Mutating a nanobody against a Labrys HPr protein

The target is an HPr family phosphocarrier protein from Labrys: MLDMDRTLTGKALLTNTIGLHARPSVKLTQLAKRFQSTIRLALEESGPWIDAKSPVKVMRARAPKGSMLYFNVSGPDDEAALAAILALIEDKFGEE

The starting nanobody, numbered sequentially along its chain, is: EVQLQASGGGLVQPGGSLRLSCAASGITLSKYATSWYRQAPGKQREVVATIFARGRTYYQDSVEGRFTISRDMAKNTVYLQMNSLKPEDTAVYFCNAMTTRDDFGEYWGQGTQVTVSS

Modelled complex:
């Protein structure tokens, strides 16, 4: 992608008890799908990057509590998308 | 009716300070992530600072250490204290409240102009 250098970046610490298990992963992917922007997620700042709109790939990451999640967002609604993703994680996926 | 009323903008010299206020009605801000955004002419709107529903804060790298977001729950108001202002901070500032608990939802306030002129 020639425009990856024009992406928004963000990070959030997973503090919910079960981390990125099935239900948090579904909530994350359902929220991400509301936005037109491309949203990518990694467990390391350097990658590998996964599609945050793919429930299978997000669930497969199985990031535990204490993991730092890194996000790259590109698109017309990039600020709203990043803000929403960070807010979901900061609110512990609305579960606790 | 939900309303976010942003105020506190103005003209200030470099190195100066301003305090922005965002008073909310129709929602309880403690249940929302509340952000200050800014938009300079010809640029996309960008997030400046956020206070999340549980109280943690986030700052854009360019303002960290200079700006402080806070809230007064009794007044249902979020503040942005802006210190050491620079010409590149010149923009219209907007407050935004959002939630992801039931479904994604957000509200925007009207903008308040901040001008930092040497």
């Amino acid at each position: 992608m020639l425009d990856m250098d024009r992406t928004l970046t963000g990070k959030a610490l997973l503090t919910n008890t079960i981390g990125l298990h099935a239900r948090p992963s579904v909530k994350l992917t359902q929220l991400a799908k509301r936005f037109q922007s491309t949203i990518r997620l990694a467990l390391e700042e350097s990658g590998p990057w996964i599609d945050a709109k793919s429930p299978v790939k997000v669930m497969r990451a199985r990031a535990p509590k204490g993991s730092m999640l890194y996000f790259n967002v590109s698109g017309p609604d990039d600020e709203a998308a990043l803000a929403a993703i960070l807010a979901l994680i900061e609110d512990k996926f609305g579960e606790e | 009716e939900v309303q976010l009323q942003a105020s506190g903008g103005g003209l200030v010299q470099p190195g100066g300070s301003l305090r922005l206020s965002c008073a909310a009605s129709g929602i309880t801000l403690s249940k929302y992530a509340t952000s200050w955004y800014r938009q300079a002419p010809g640029k996309q709107r960008e997030v400046v600072a956020t206070i999340f529903a549980r109280g943690r804060t986030y700052y854009q790298d360019s303002v960290e250490g200079r700006f402080t977001i806070s809230r007064d729950m009794a007044k249902n108001t979020v503040y942005l204290q802006m210190n050491s202002l620079k010409p590149e901070d010149t923009a219209v500032y907007f407050c935004n409240a959002m939630t992801t608990r039931d479904d994604f939802g957000e509200y925007w306030g009207q903008g308040t102009q901040v001008t930092v002129s040497s």

All structures here come from modelling, and binding effects are predicted by assessing those modelled interfaces, not measured.

What does R56S do in the binder's CDR2? Predicted affinity decreases sharply. Arg56 lies against the target's Glu90 and forms a salt bridge with it, while the mutant cannot be placed with confidence. Losing that charge pair probably costs too much in this sequence context.

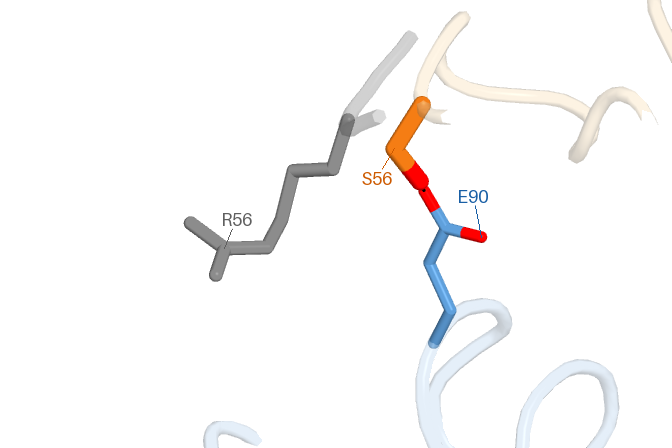
R56S near the target's Glu90, with the old side chain gray, the new one orange and target residues blue. Each close-up shows one of several predicted models, with close polar atoms joined by dashes; a bond that most other predictions lack is treated as absent in the text.

How does F104Y, in CDR3, compare with the start? Predicted affinity is higher, and this mutant becomes the current lead. Tyrosine keeps the aromatic ring and, like phenylalanine, rests against the target's Leu31, Arg34, Phe35 and Ala84. The unchanged contacts do not explain the gain.

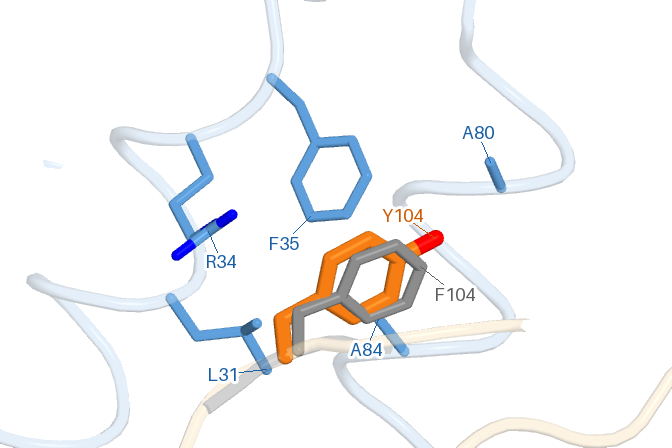
F104Y with the target's Leu31, Arg34, Phe35 and Ala84.

What if that position shrinks, with Y104V? Predicted affinity is much lower, and no reliable binding arrangement emerges. Valine is hydrophobic, but probably too short to span the target surface that the ring covers.

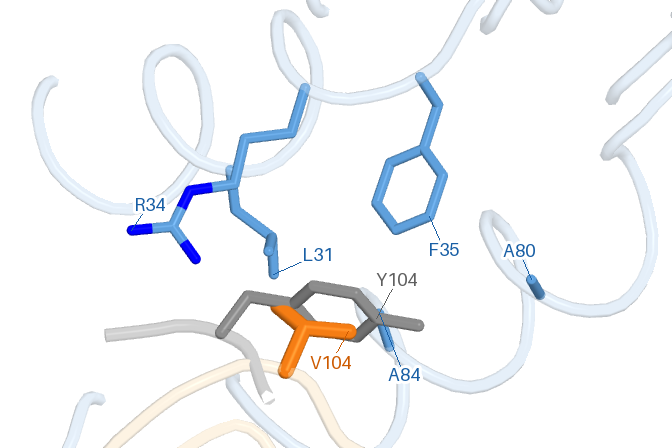
Y104V with the target's Leu31, Arg34, Phe35 and Ala84.

How does Y104E fare? Again predicted affinity decreases greatly, with the binder's placement uncertain. Glutamate could in principle pair with the target's Arg34, but it gives up the ring and brings a charge to the nonpolar Leu31, Phe35 and Ala84, likely a poor trade.

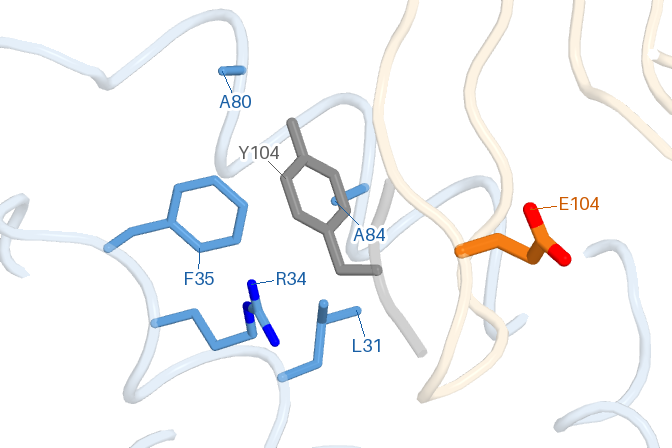
Y104E, overlaid on the earlier design's pose, with the target's Leu31, Arg34, Phe35 and Ala84.

What follows from A53K in CDR2? Predicted affinity is lower. Ala53 only grazes the target's Asp91, whereas lysine forms a salt bridge with it. However, the binder's Arg54 loses its hydrogen bond to the Asp91 backbone. With the binder's Arg54 and Arg101 already pairing with this aspartate, another positive charge may disturb more than it adds.

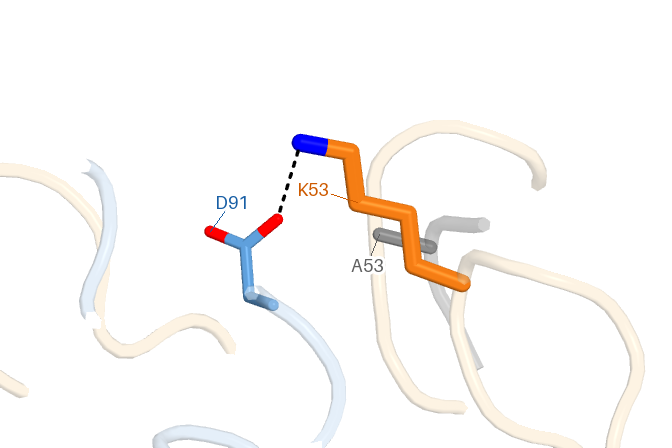
A53K beside the target's Asp91.

What about F52L/R54S/T100S, spanning CDR2 and CDR3? Predicted affinity decreases steeply, and the modelled complex is unreliable. In the current lead, Phe52 touches the target's Ala87 and Glu90, Arg54 holds Asp91 by a salt bridge and a backbone hydrogen bond, and Thr100 meets Leu31, Ala84 and Leu88. All these side chains shrink together, so no single mutation can be blamed.

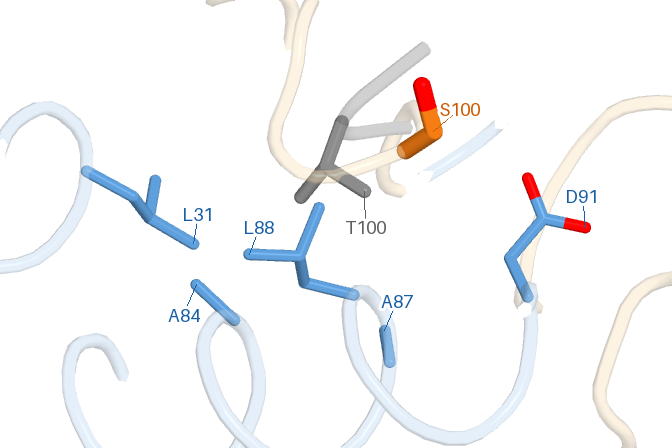
T100S, overlaid on the earlier design's pose, with the target's Leu31, Ala84, Ala87 and Leu88.

What is the effect of M98V in CDR3? Predicted affinity increases greatly, making this mutant the current lead. Met98 presses against the target's Ala83, Ala84 and Ala87, which valine only brushes. Lighter contact does not itself explain the gain. Perhaps a compact, less flexible side chain lets the binder settle better against this alanine-rich helix face.

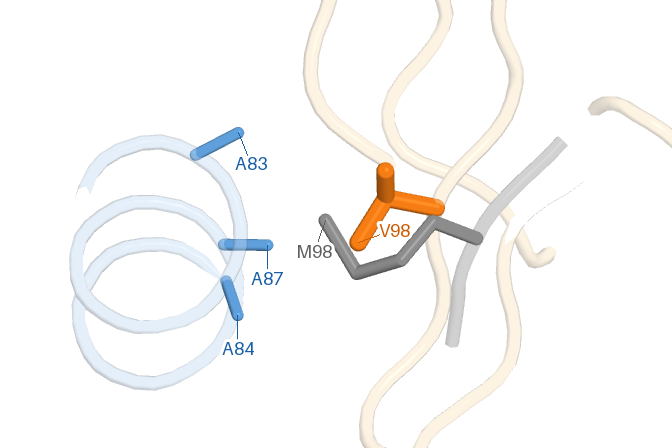
M98V facing the target's Ala83, Ala84 and Ala87.

Where does Y104M leave the design? Its predicted affinity is far lower, with no trustworthy pose. Methionine is long and nonpolar, so the result suggests that the patch around the target's Arg34 and Phe35 favors a flat, rigid ring over hydrophobicity alone.

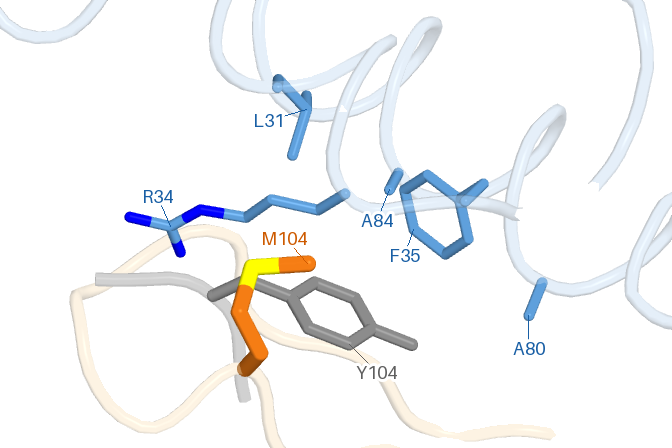
Y104M with the target's Leu31, Arg34, Phe35 and Ala84.

What happens with R101P in CDR3? There is a large decrease in predicted affinity, and the binder's position becomes uncertain. Arg101 lies along the target's Asp91 and forms a salt bridge with it. Proline removes the charge and restricts the loop backbone, and either could be responsible.

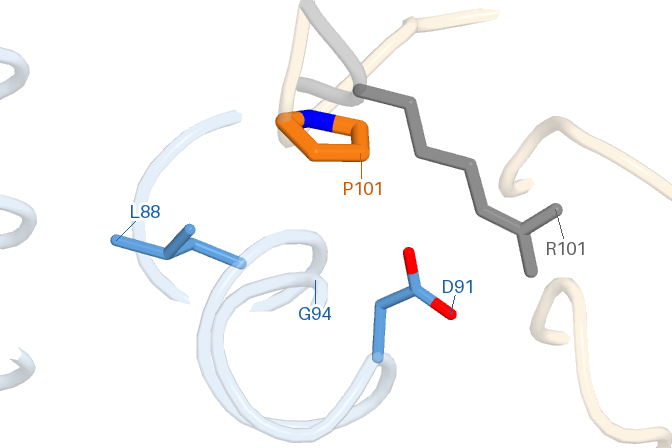
R101P, overlaid on the earlier design's pose, with the target's Leu88 and Asp91.

How does the combination R56S/Y58Q/T100V perform? Predicted affinity is higher, and all three mutations pass into the current lead. Ser56 replaces the salt bridge to the target's Glu90 with a hydrogen bond. In CDR2, Tyr58 has no steady contact, but Gln58 hydrogen bonds to the backbone of the target's Lys11, on a strand. Val100 adds the target's Ala87 to threonine's contacts with Leu31, Ala84 and Leu88, while the binder's Tyr104 loses touch with Leu31. The credit cannot be divided, but R56S, very costly alone in the starting design, is evidently tolerated here.

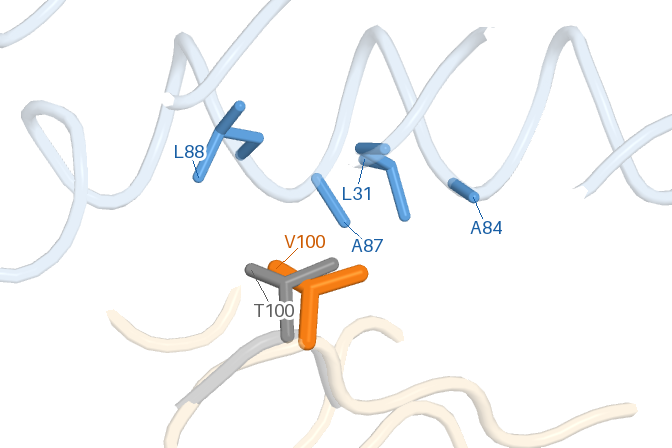
T100V with the target's Leu31, Ala84, Ala87 and Leu88.

What does Y104S bring? Predicted affinity decreases markedly. Serine hydrogen bonds to the target's Arg34, but gives up tyrosine's packing against Arg34, Phe35 and Ala84. A small polar contact seems a poor substitute for the ring's broad surface.

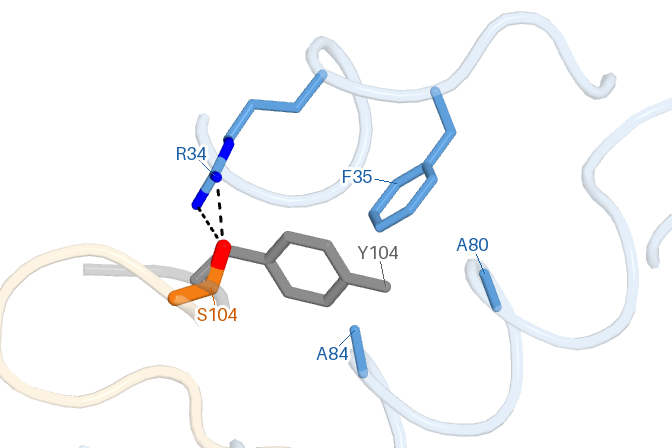
Y104S with the target's Arg34, Phe35 and Ala84.

And S56R/R101K/Y104G? Predicted affinity is much lower, and the complex cannot be modelled with confidence. The mutant replaces Ser56, which hydrogen bonds to the target's Glu90, shortens the positive side chain facing Asp91 and removes the ring beside Phe35. Earlier results make Y104G a likely contributor, but the other mutations cannot be judged separately.

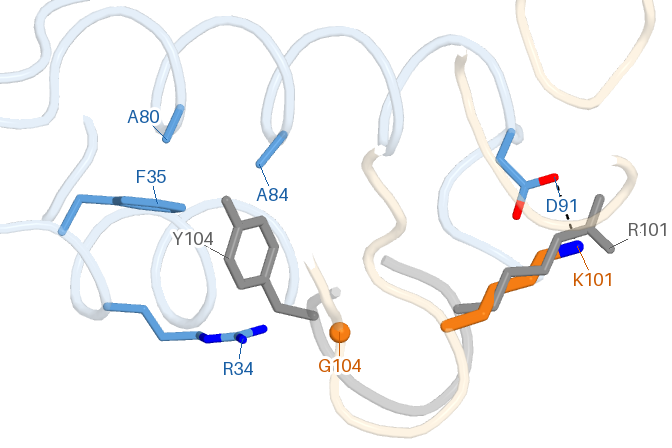
Y104G and R101K with the target's Arg34, Phe35, Ala84 and Asp91.

What comes of Q58W? Predicted affinity decreases a great deal, leaving no dependable pose. Tryptophan lacks the flexible amide with which Gln58 reaches the backbone of the target's Lys11, and its bulk may be hard to accommodate there.

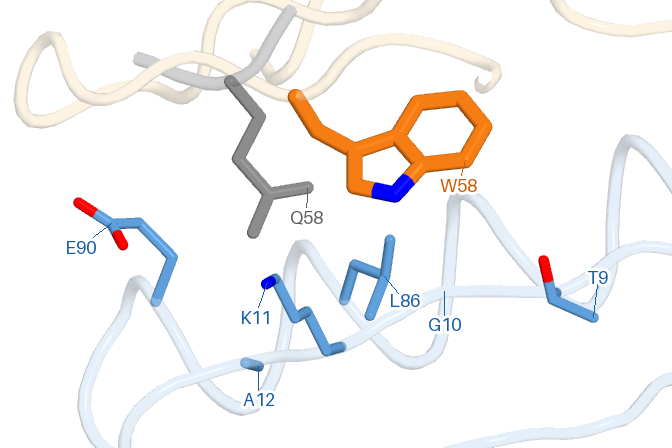
Q58W near the target's Lys11, Ala12, Leu86 and Glu90.

How does the design respond to V100S? Predicted affinity is essentially unchanged, so the current lead keeps valine. Serine retains contact with the target's Leu88 and hydrogen bonds to the Ala84 backbone, but no longer packs against Leu31 or Ala87. Meanwhile the binder's Ala33 meets Ala87, and its Val98 closes onto Ala83 and Ala84. These gains plausibly offset the losses.

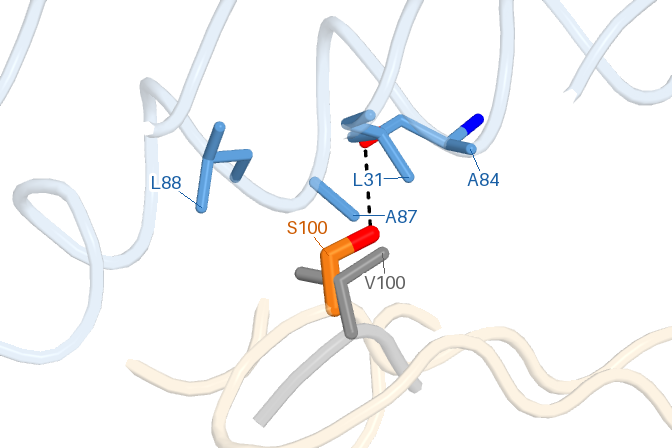
V100S with the target's Leu31, Ala84, Ala87 and Leu88.

What does a larger ring do, in F52W? Predicted affinity is lower. Tryptophan touches the same target residues as phenylalanine, Leu86, Ala87 and Glu90, but the binder's Gln58 loses its hydrogen bond to Lys11. The extra bulk may shift CDR2 without gaining new partners.

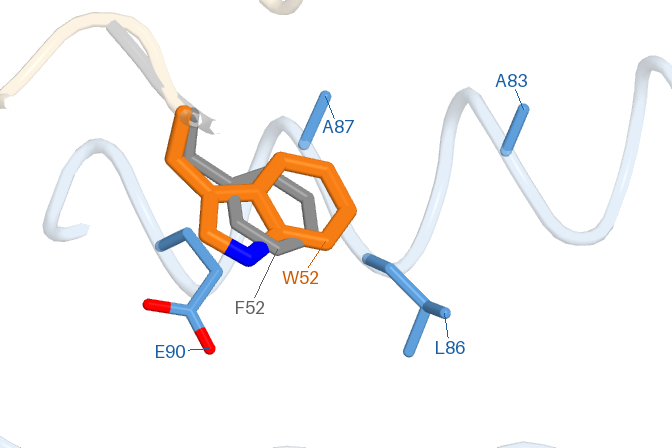
F52W against the target's Leu86, Ala87 and Glu90.

What about a polar side chain there, with F52Q? Predicted affinity is far lower. Glutamine keeps contact with the target's Glu90 but loses Leu86 and Ala87. The bond from the binder's Gln58 to Lys11 also disappears, although its Tyr104 regains Leu31. Phenylalanine seems both to cover a nonpolar part of the helix and to help position Gln58.

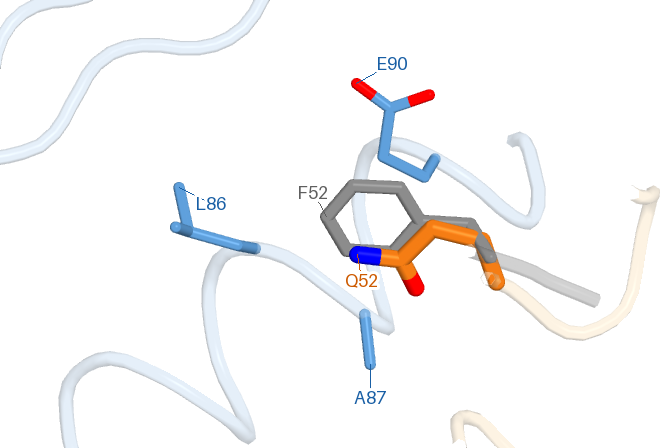
F52Q with the target's Leu86, Ala87 and Glu90.

How does Q58T turn out? Predicted affinity decreases. Threonine is polar but makes no steady target contact, probably because it is too short to reach the Lys11 backbone. This supports a real contribution from glutamine's hydrogen bond.

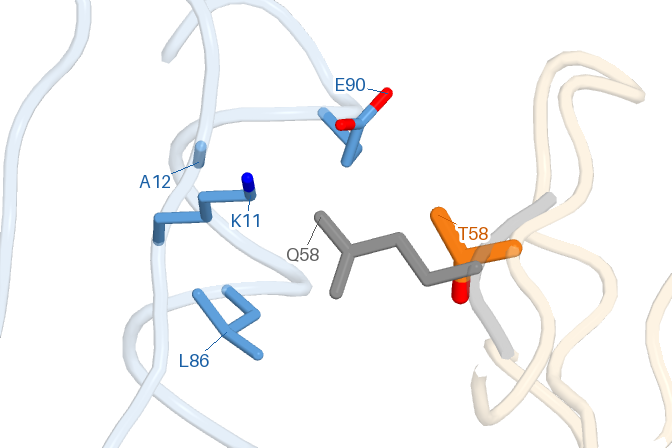
Q58T near the target's Lys11, Ala12, Leu86 and Glu90.

What results from F52D/R54I/V98A? Predicted affinity decreases sharply, and the binding arrangement is in doubt. Aspartate replaces the ring with a negative charge near the target's Glu90, and alanine trims the light contact with Ala83, Ala84 and Ala87. Isoleucine removes the closeness of Arg54 to the like-charged target Lys92, but also its salt bridge to Asp91. Any of these mutations may contribute.

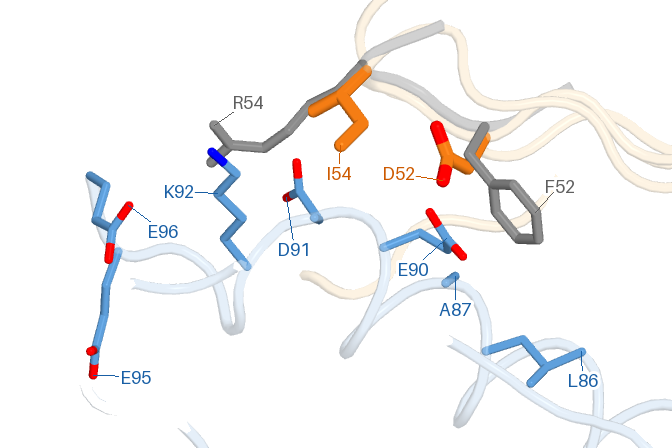
R54I and F52D, overlaid on the earlier design's pose, with the target's Leu86, Ala87, Glu90, Asp91 and Lys92.

The best design overall carries R56S/Y58Q/M98V/T100V/F104Y, with a confidently modelled interface and a predicted affinity far higher than the start's: EVQLQASGGGLVQPGGSLRLSCAASGITLSKYATSWYRQAPGKQREVVATIFARGSTQYQDSVEGRFTISRDMAKNTVYLQMNSLKPEDTAVYFCNAVTVRDDYGEYWGQGTQVTVSS

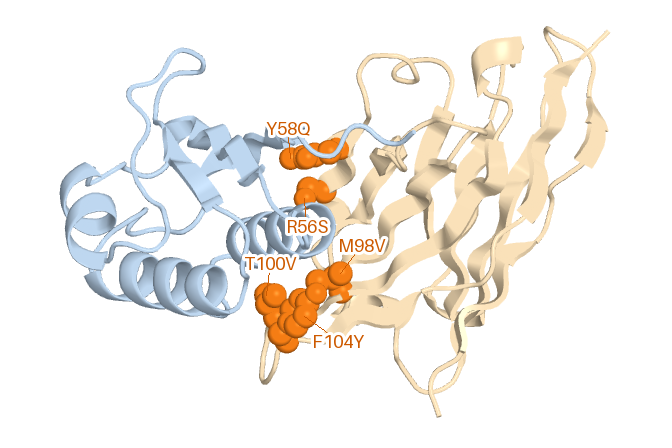
The final complex, with the target pale blue, the binder pale orange and side chains that differ from the start as orange spheres.

For this target, the predictions favor close coverage of the helix running from Glu79 to Asp91 and of the neighboring Arg34 and Phe35. Binder position 104 wants an aromatic ring, tyrosine ahead of phenylalanine, and position 52 wants phenylalanine rather than something larger or polar. Facing the helix's alanines, position 98 favors compact valine over methionine, while position 100 accepts either valine or serine.

Around that core, the predictions favor glutamine at binder position 58 to reach the target's Lys11 backbone, with Ser56 bonding to Glu90 in its company. The binder's Arg54 and Arg101, both paired with Asp91, look worth keeping, though Arg54 is only ever changed alongside other residues. Other modelled contacts go untested: the binder's Asp103 pairs with Arg34, its framework Tyr37 and Arg45 meet Glu79, and its Gln44 lies against the target's N-terminal segment. The changes to avoid, by these predictions, are a nonaromatic residue at 104, tryptophan at 52 or 58, proline at 101 and an extra lysine at 53.